# A nanobody against a Dechloromonas DUF2242 protein

The nanobody covered a surface of the DUF2242 domain-containing protein from Dechloromonas where a helix lies beside a beta strand and the loop leading into it. That surface mixes hydrophobic side chains with acidic and basic ones. All structures and outcomes here reflect how a structure prediction model saw the interface, and none was measured in a laboratory.

Target sequence: MFRSRLLRLSAVATLLAVAGCSTAPAPVYRLESFEAETPFQYHSDLPPLVLCEYGKRALLSQAYEVDASVPSNIRGSKFFQPQAEQQVQLRITLTCMGTGRDTTIYANALQTRYELKAGGSSTGLSVSGLGSISVPWPTDKNSLVKVGEETIADADFYRRLFVLIENLAE

Starting nanobody: DVQLQASGGGSVQAGGSLRLSCVASQNIFEVSISGWYRQVPGSQRERVALISGDFALYAGSVEGRFTISRDNAKNSIYLQMNNLKPEDSAVYYCRAKGRGSYWGQGTQVTVSS

Folding the sequences together gives this model.
């Protein structure tokens, strides 16, 4: 009887110790791994400015508004309305780097989400004790409120973009 | 270095089918833009199909008839060619493009009218 009670007590203590170990998520900076090869880049034997010209054409072909005032740094923006009260903006930056016929194109895509809400976010920010805050009067008008912004990390998003660029470059 | 080996060519009647295979010496197809090209003597090599991940693009002349696919477990890409026409006769080449550009040896496809 005594040995079986000790074994049961030890098992319960072990389970409780495990249950108590994970109460908060790790800080985001600890999750960043900094890998050498990522889906956010594509190698080419075209010169950098030639490759970025095709990058510009790829974005234009998909109805992006493009800023190419820096020829090696192409910025595109496109708005989507997946539902009547939601708006999404995609912002894509293409950067072409290299020498001669040894070029890498890098892509970064941001997704910004907006929702149509009646006065909600302005009111929430107004109750902050951090400084002098101007509180807009509530109106009957709705406003688009930014509800999130994140880097698109989906590899297939970038693969689709790079296949389009490769297809145009041929 | 990466080596590609294409196979599966041959002779068929118009309307027939063939399946081309391309095997890599390393796992290159998961991380590359890959595809099939063809060349008729005296002409430039033309793109037939591209694949990256699960996304594929086709030349207009083969769309709806040809299907490119990828099998990472076998380090392979395939080209299923259906409803073949005499104008599809060519030497077919596979390609993988990543940190380098690698070409397979050609495989002859001949379509008789």
């Amino acid at each position: 009887m005594f040995r079986s009670r000790l074994l049961r007590l030890s098992a319960v203590a072990t389970l409780l110790a495990v249950a108590g170990c994970s109460t908060a998520p790790a800080p985001v900076y600890r999750l960043e791994s900094f890998e050498a090869e990522t889906p956010f880049q594509y190698h080419s034997d075209l010169p950098p400015l030639v490759l970025c010209e095709y990058g510009k054409r790829a974005l234009l072909s998909q109805a992006y508004e493009v800023d190419a005032s820096v020829p090696s740094n192409i910025r595109g923006s496109k708005f989507f309305q997946p539902q009547a009260e939601q708006q999404v903006q995609l912002r894509i930056t293409l950067t072409c780097m290299g020498t001669g016929r040894d070029t890498t194109i890098y892509a970064n895509a941001l997704q910004t989400r907006y929702e149509l809400k009646a006065g909600g976010s302005s009111t929430g920010l107004s109750v902050s004790g951090l400084g002098s805050i101007s509180v807009p009067w509530p109106t009957d008008k709705n406003s688009l409120v930014k509800v999130g912004e994140e880097t698109i990390a989906d590899a297939d998003f970038y693969r689709r973009l790079f296949v389009l660029i490769e297809n145009l470059a041929e | 270095d990466v080596q590609l080996q294409a196979s599966g060519g041959g002779s068929v009647q118009a309307g027939g089918s063939l399946r081309l295979s391309c095997v890599a010496s390393q796992n290159i197809f998961e991380v590359s833009i890959s595809g099939w090209y063809r060349q008729v003597p005296g002409s430039q090599r033309e793109r037939v199909a591209l694949i990256s991940g699960d996304f594929a693009l086709y030349a207009g002349s083969v769309e709806g008839r040809f299907t490119i696919s990828r099998d990472n477990a076998k380090n392979s890409i395939y080209l299923q060619m259906n409803n073949l026409k005499p104008e599809d006769s060519a030497v077919y080449y596979c390609r993988a493009k990543g940190r380098g550009s690698y070409w397979g040896q050609g495989t002859q496809v001949t379509v008789s009218s």

Numbering runs sequentially along each chain, without an antibody scheme. Each mutant was made from the best design so far, called the baseline, and compared with it.

## CDR2 and the margin of CDR1

The first mutant was Asp54Arg/Phe55Ile. In CDR2, Asp54 sat near the like charge of target Asp156, while Phe55 rested on target Arg160 and Val163. The pair was predicted to improve binding and became the baseline. Arg54 formed a salt bridge with Asp156, and Ile55 lay against target Asp156, Arg159 and Arg160. Relief of charge repulsion was a plausible reason, although neither edit was tested alone.

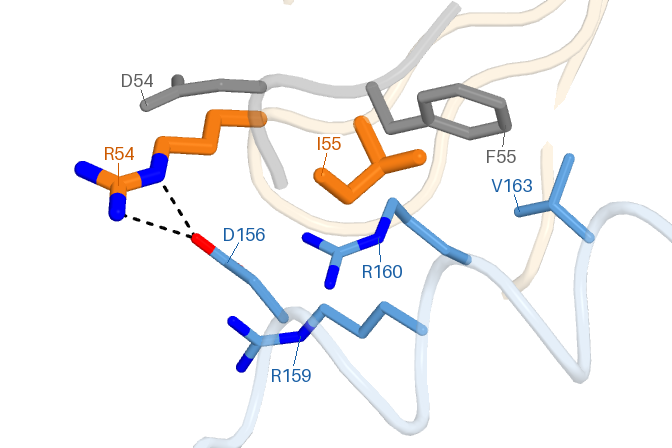
Asp54Arg/Phe55Ile is shown with old side chains in gray, new ones in orange, and target Asp156, Arg159, Arg160 and Val163 in blue. These views use one predicted model apiece and draw its polar contacts as dashes; the discussion ignores those that don't recur across predictions.

Glu30Ala/Val31Ser changed two CDR1 residues that had no lasting contact with the target. It was predicted to impair binding and was dropped. The replacements made no steady contact either, so the contacts did not explain the loss.

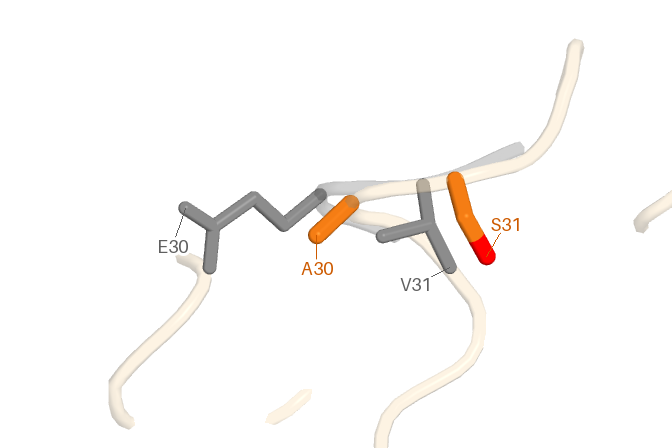
Glu30Ala/Val31Ser is shown with no target residue near enough to draw.

Ser52Thr/Ile55Phe altered the CDR2 serine lying against target Arg159 and restored phenylalanine where Ile55 met target Asp156, Arg159 and Arg160. This was predicted to destabilize the complex severely, and the baseline stood. The nanobody could not be placed reliably, leaving no new contacts to read. Since the starting design had accommodated Phe55, the branched threonine or a poor fit between Phe55 and Arg54 may have been responsible.

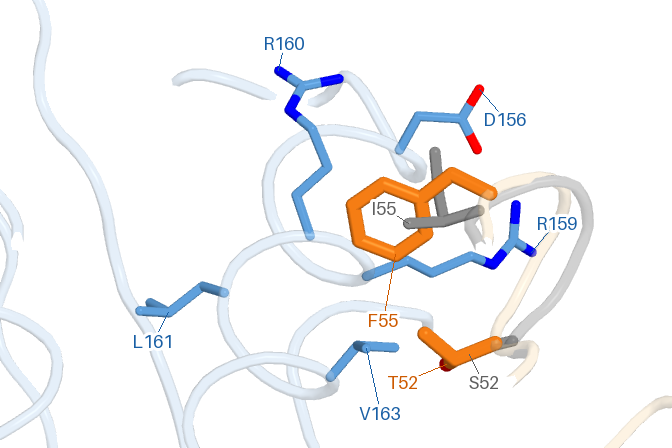
Ser52Thr/Ile55Phe is laid onto the earlier pose, beside target Asp156, Arg159, Arg160 and Val163.

## The face of the helix

Next came Ile33Lys/Ile55Tyr. Ile33, in CDR1, nestled among target Tyr42, Phe162, Val163 and Glu166, while Ile55 still lay by target Asp156, Arg159 and Arg160. Predicted binding was greatly impaired, and both edits were discarded. No dependable pose emerged. Burying a lysine's charge in a largely hydrophobic patch was a likely cost, though the tyrosine may have contributed.

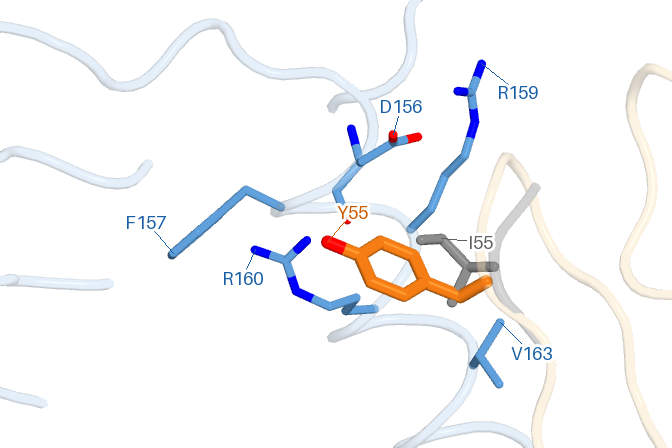
Ile55Tyr is laid onto the earlier pose, near target Asp156, Arg159, Arg160 and Val163.

Ile33His/Arg95Glu replaced the same isoleucine along with a CDR3 arginine that formed salt bridges to target Glu166 and Glu170. The combination was predicted to destabilize the complex greatly and was rejected. Its binding geometry was uncertain. A glutamate facing acidic residues would be expected to repel them, and histidine is a polar substitute for isoleucine, so either edit could have done the damage.

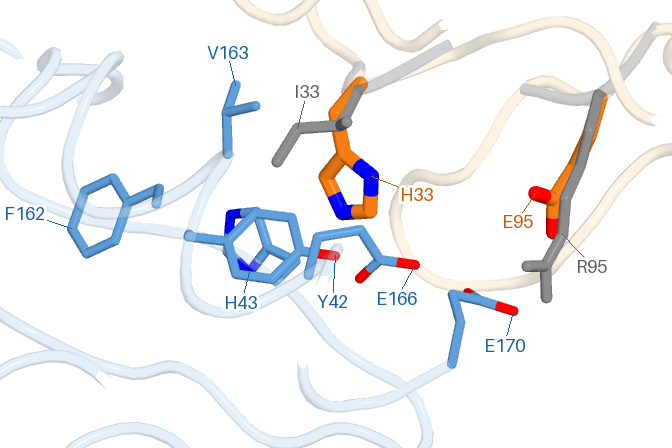
Ile33His/Arg95Glu is superimposed on the earlier pose, with target Tyr42, Phe162, Val163, Glu166 and Glu170.

In CDR2, Leu50Tyr/Gly53Glu changed a leucine touching target Val163, Glu166 and Asn167 and a glycine that grazed target Arg159. It was predicted to impair binding severely, so the baseline stayed. The model found no convincing placement. The tyrosine may have crowded the helix, or the loop may have needed glycine's backbone freedom.

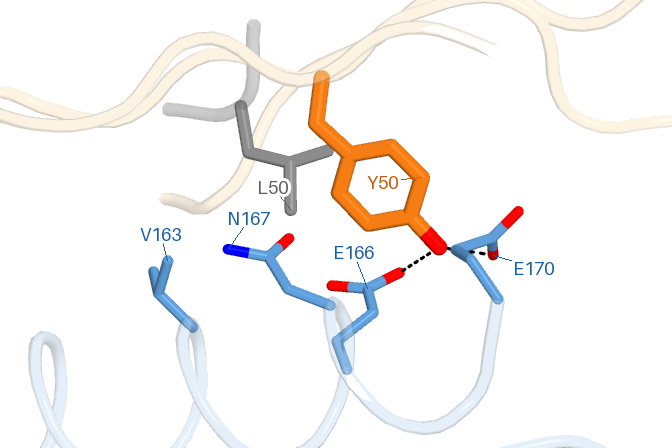
Leu50Tyr is shown with target Val163, Glu166, Asn167 and Glu170.

## The loops around the rim

Glu30Ala was then made alone, at a CDR1 position still lacking a steady partner. It was predicted to destabilize the complex and was not kept. Ala30 made no lasting contact, although framework Arg47 gained a salt bridge to target Glu170. This edit could thus account for the earlier Glu30Ala/Val31Ser result, for reasons the contacts did not reveal.

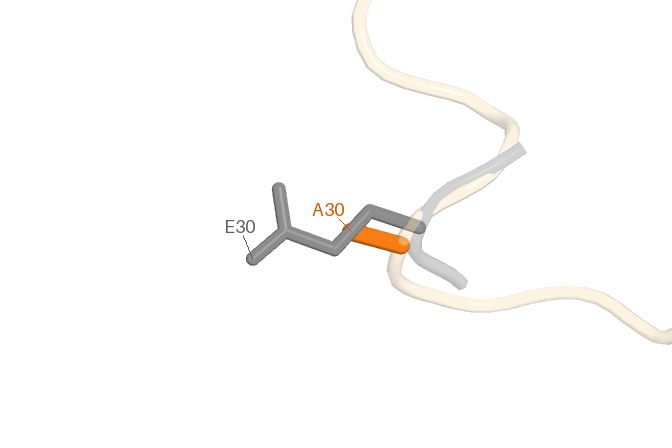
Glu30Ala is shown without target residues, none being close enough to draw.

Gly53Phe/Gly98Arg replaced two glycines, one in CDR2 brushing target Arg159 and one in CDR3 brushing target His43 and Ser44. The predicted complex was strongly destabilized, and the mutant was set aside. It had no trustworthy pose. Glycine permits close approaches and unusual backbone angles, and either loop might have depended on that.

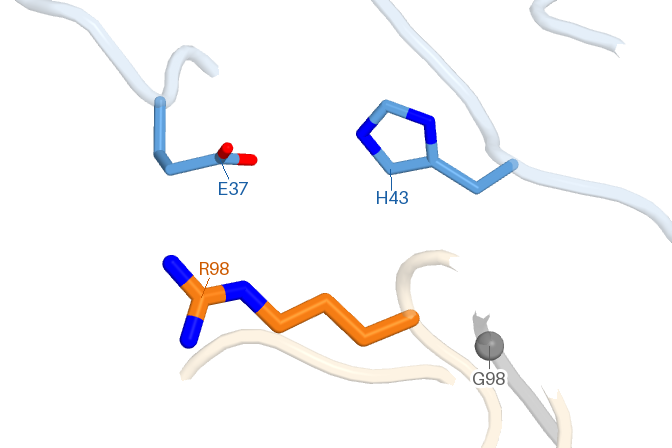
Gly98Arg is shown beside target Glu37 and His43.

Phe29Ser removed a CDR1 ring that made no consistent contact with the target. Predicted binding was essentially unchanged, and the baseline kept Phe29. The serine formed a hydrogen bond to target Glu37, which perhaps offered little advantage over hydrogen bonding to water.

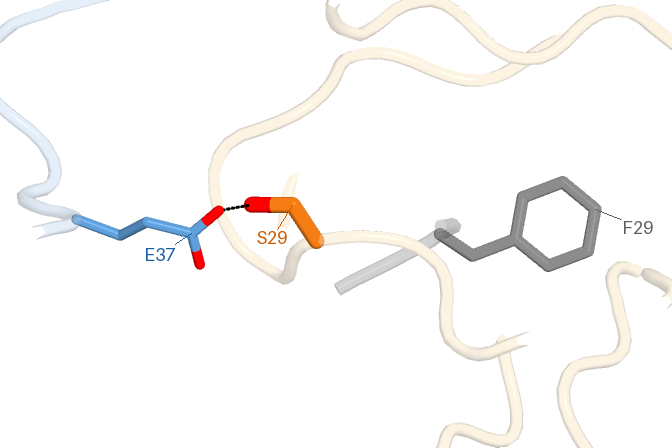
Phe29Ser is shown near target Glu37, with the old binder laid onto the new pose.

## Between helix and strand

Ile33Met changed only the CDR1 residue seated against target Tyr42, Phe162, Val163 and Glu166. It was predicted to stabilize the complex and was carried forward. Methionine touched the same residues, but the surrounding contacts shifted. Binder Ile28 and Val31 now met target Glu37, and binder Glu30 gained a backbone hydrogen bond with target Arg159. Binder Arg47 and Leu50 lost their packing against target Asn167, as did Arg54 against target Asp156, though that salt bridge survived. The flexible, unbranched side chain probably let CDR1 settle closer while keeping the patch covered.

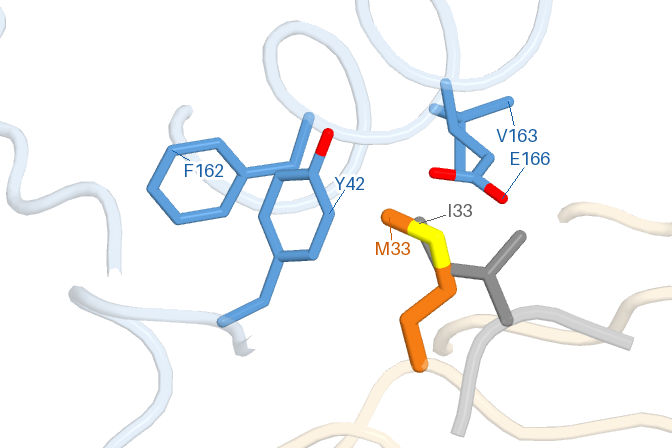
Ile33Met is shown among target Tyr42, Phe162, Val163 and Glu166.

Leu50Ile/Arg99His followed. Leu50 touched target Val163 and Glu166, while Arg99 in CDR3 had a salt bridge to target Glu37 and backbone hydrogen bonds to target Glu37 and Thr104. The predicted stability of the complex hardly moved, and the edits were not adopted. His99 lost the salt bridge but kept the backbone bonds, touched target Gln41 and Tyr106, and hydrogen bonded to the latter. Ile50 retained only Glu166, and binder Arg54 lost its bridge to target Asp156. Gains and losses may have cancelled.

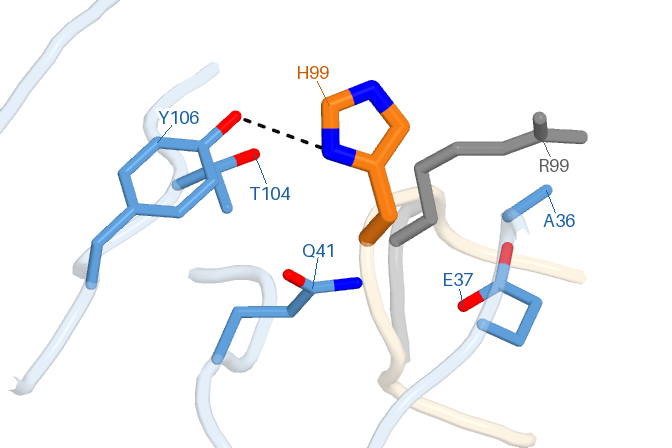
Arg99His is shown with target Glu37, Gln41, Thr104 and Tyr106.

Lys97Trp replaced a CDR3 lysine that lay along target Tyr42 and paired with target Glu166. This edit was predicted to impair binding greatly, and the lysine stayed. The mutant could not be positioned with confidence. Tryptophan removed the positive charge and added a rigid ring, probably a poor exchange where a slender chain had served both an aromatic and an acidic neighbor.

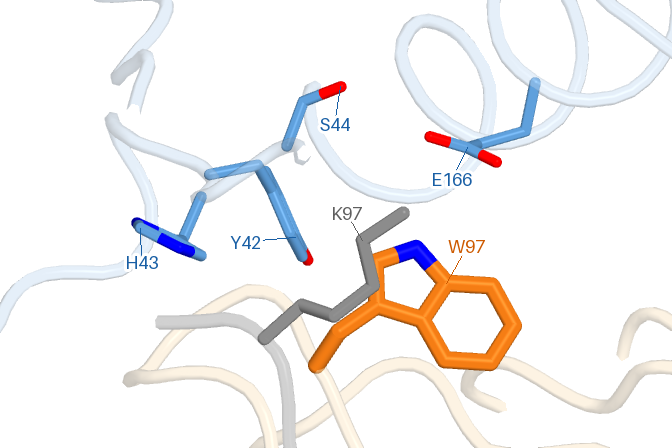
Lys97Trp is shown with target Tyr42, His43, Ser44 and Glu166.

## CDR2 on the helix, CDR3 on the strand

Ser52Gln/Gly98Gln changed the serine against target Arg159 and the glycine that now shared a backbone-to-backbone hydrogen bond with target His43. A large destabilization was predicted, and the baseline held. No reliable arrangement was found. Both mutants that replaced Gly98 had fared badly, suggesting that a side chain disturbed its approach to the strand, but each carried a second edit.

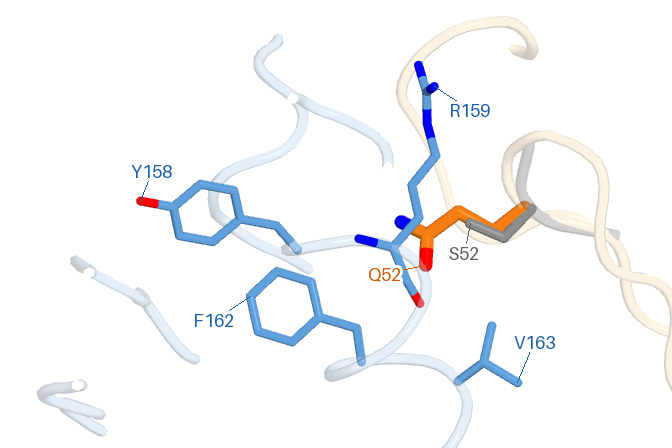
Ser52Gln is laid onto the earlier pose, beside target Tyr158, Arg159, Phe162 and Val163.

Ser52Phe/Arg54Tyr replaced that serine again, together with the arginine bridged to target Asp156. It was predicted to improve binding and became the baseline. Phe52 reached target Pro39, Arg159, Phe162 and Val163, and Tyr54 lay against target Asp156 and Arg160. The phenyl ring plausibly extended the hydrophobic core in a way that polar threonine and glutamine could not, though its share could not be separated from the tyrosine's. Position 52 evidently had room, and the salt bridge at 54 was dispensable in this setting.

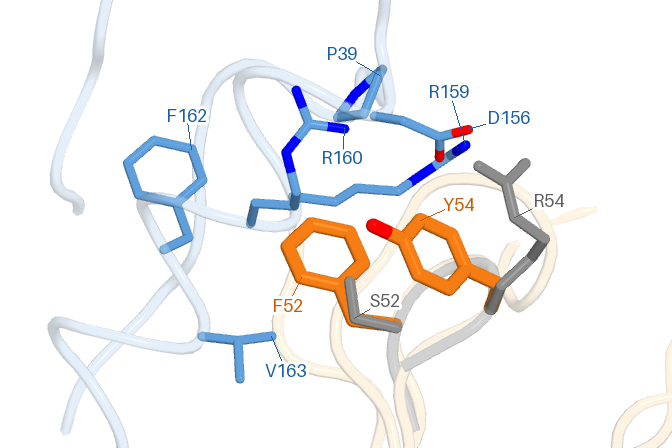
Ser52Phe/Arg54Tyr is shown with target Pro39, Asp156, Arg159, Arg160, Phe162 and Val163.

In Val31Ser/Lys97Trp, the valine being replaced now rested on target Glu37, Thr38 and Pro39, and the lysine still engaged target Tyr42 and Glu166. The mutant was predicted to destabilize the complex markedly and was dropped. Ser31 only skimmed Glu37, while Trp97 touched Tyr42 and Glu166 without a salt bridge. Binder Ile28 and Glu30 lost their contacts, and framework Arg47 traded its bridge to Glu166 for contacts with target Asn167. Lys97Trp had been very damaging alone and may have sufficed here.

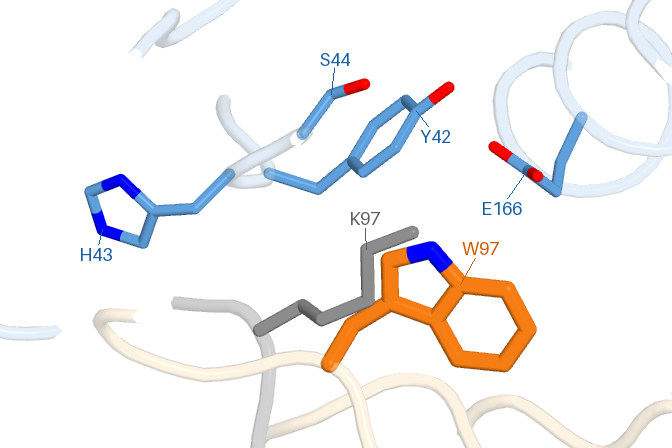
Lys97Trp is shown in this double mutant beside target Tyr42, His43, Ser44 and Glu166.

Phe52Ser/Gly100Leu removed the ring lying on target Pro39, Arg159, Phe162 and Val163 and enlarged a CDR3 glycine that just reached target His43. Binding was predicted to be sharply impaired, and neither edit was kept. Ser52 made only glancing contact with Arg159 and Val163, Leu100 found no steady partner, and CDR1 lost contacts with target Glu37 and Arg159. New contacts from binder Arg47 and Arg99 did not compensate. This fitted an anchoring role for Phe52, although losing the glycine may also have mattered.

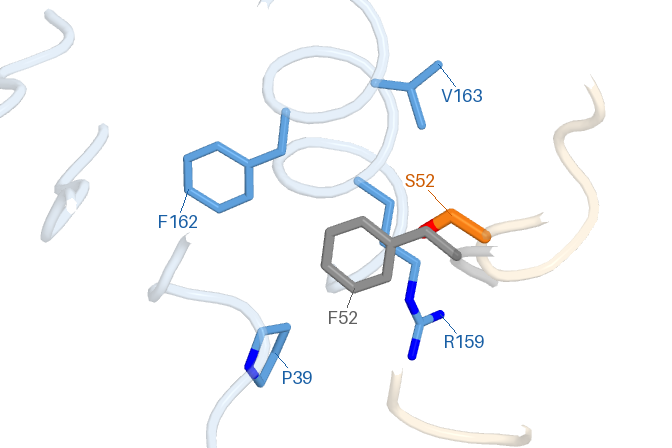
Phe52Ser is shown with target Pro39, Arg159, Phe162 and Val163.

## The whole interface

The best design carried Ile33Met/Ser52Phe/Asp54Tyr/Phe55Ile. Together these edits were predicted to improve binding greatly over the start, and the interface was modelled with confidence.

Final nanobody: DVQLQASGGGSVQAGGSLRLSCVASQNIFEVSMSGWYRQVPGSQRERVALIFGYIALYAGSVEGRFTISRDNAKNSIYLQMNNLKPEDSAVYYCRAKGRGSYWGQGTQVTVSS

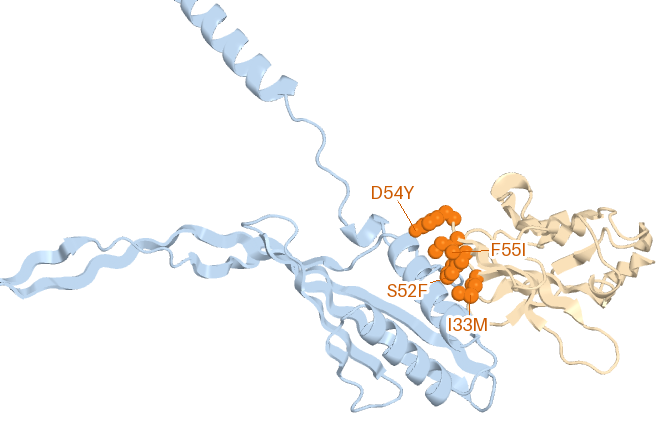
The final complex is shown with the target in pale blue, the binder in pale orange and the changed side chains as orange spheres.

The predictions favored hydrophobic cover for target Pro39, Tyr42, Phe162 and Val163, supplied by a flexible methionine at binder position 33 and a phenyl ring at 52. Of the retained edits, only the methionine was tested alone. Along the helix, they favored uncharged packing from binder Tyr54, Ile55 and Leu57, with no acidic side chain facing target Asp156. The target's Glu37, Asp45, Glu166 and Glu170 were met by basic residues at binder positions 47, 95, 97 and 99, with the clearest evidence for Lys97. Binder Gly98 held the target strand through its backbone, and Val31 covered the adjoining loop.

The predictions disfavored tryptophan at binder position 97 and alanine at 30. Less certainly, because the edits came in pairs, they argued against charged or polar residues at 33, polar residues at 52, an acid at 95, tyrosine at 50, and large side chains in place of the glycines at 53, 98 and 100.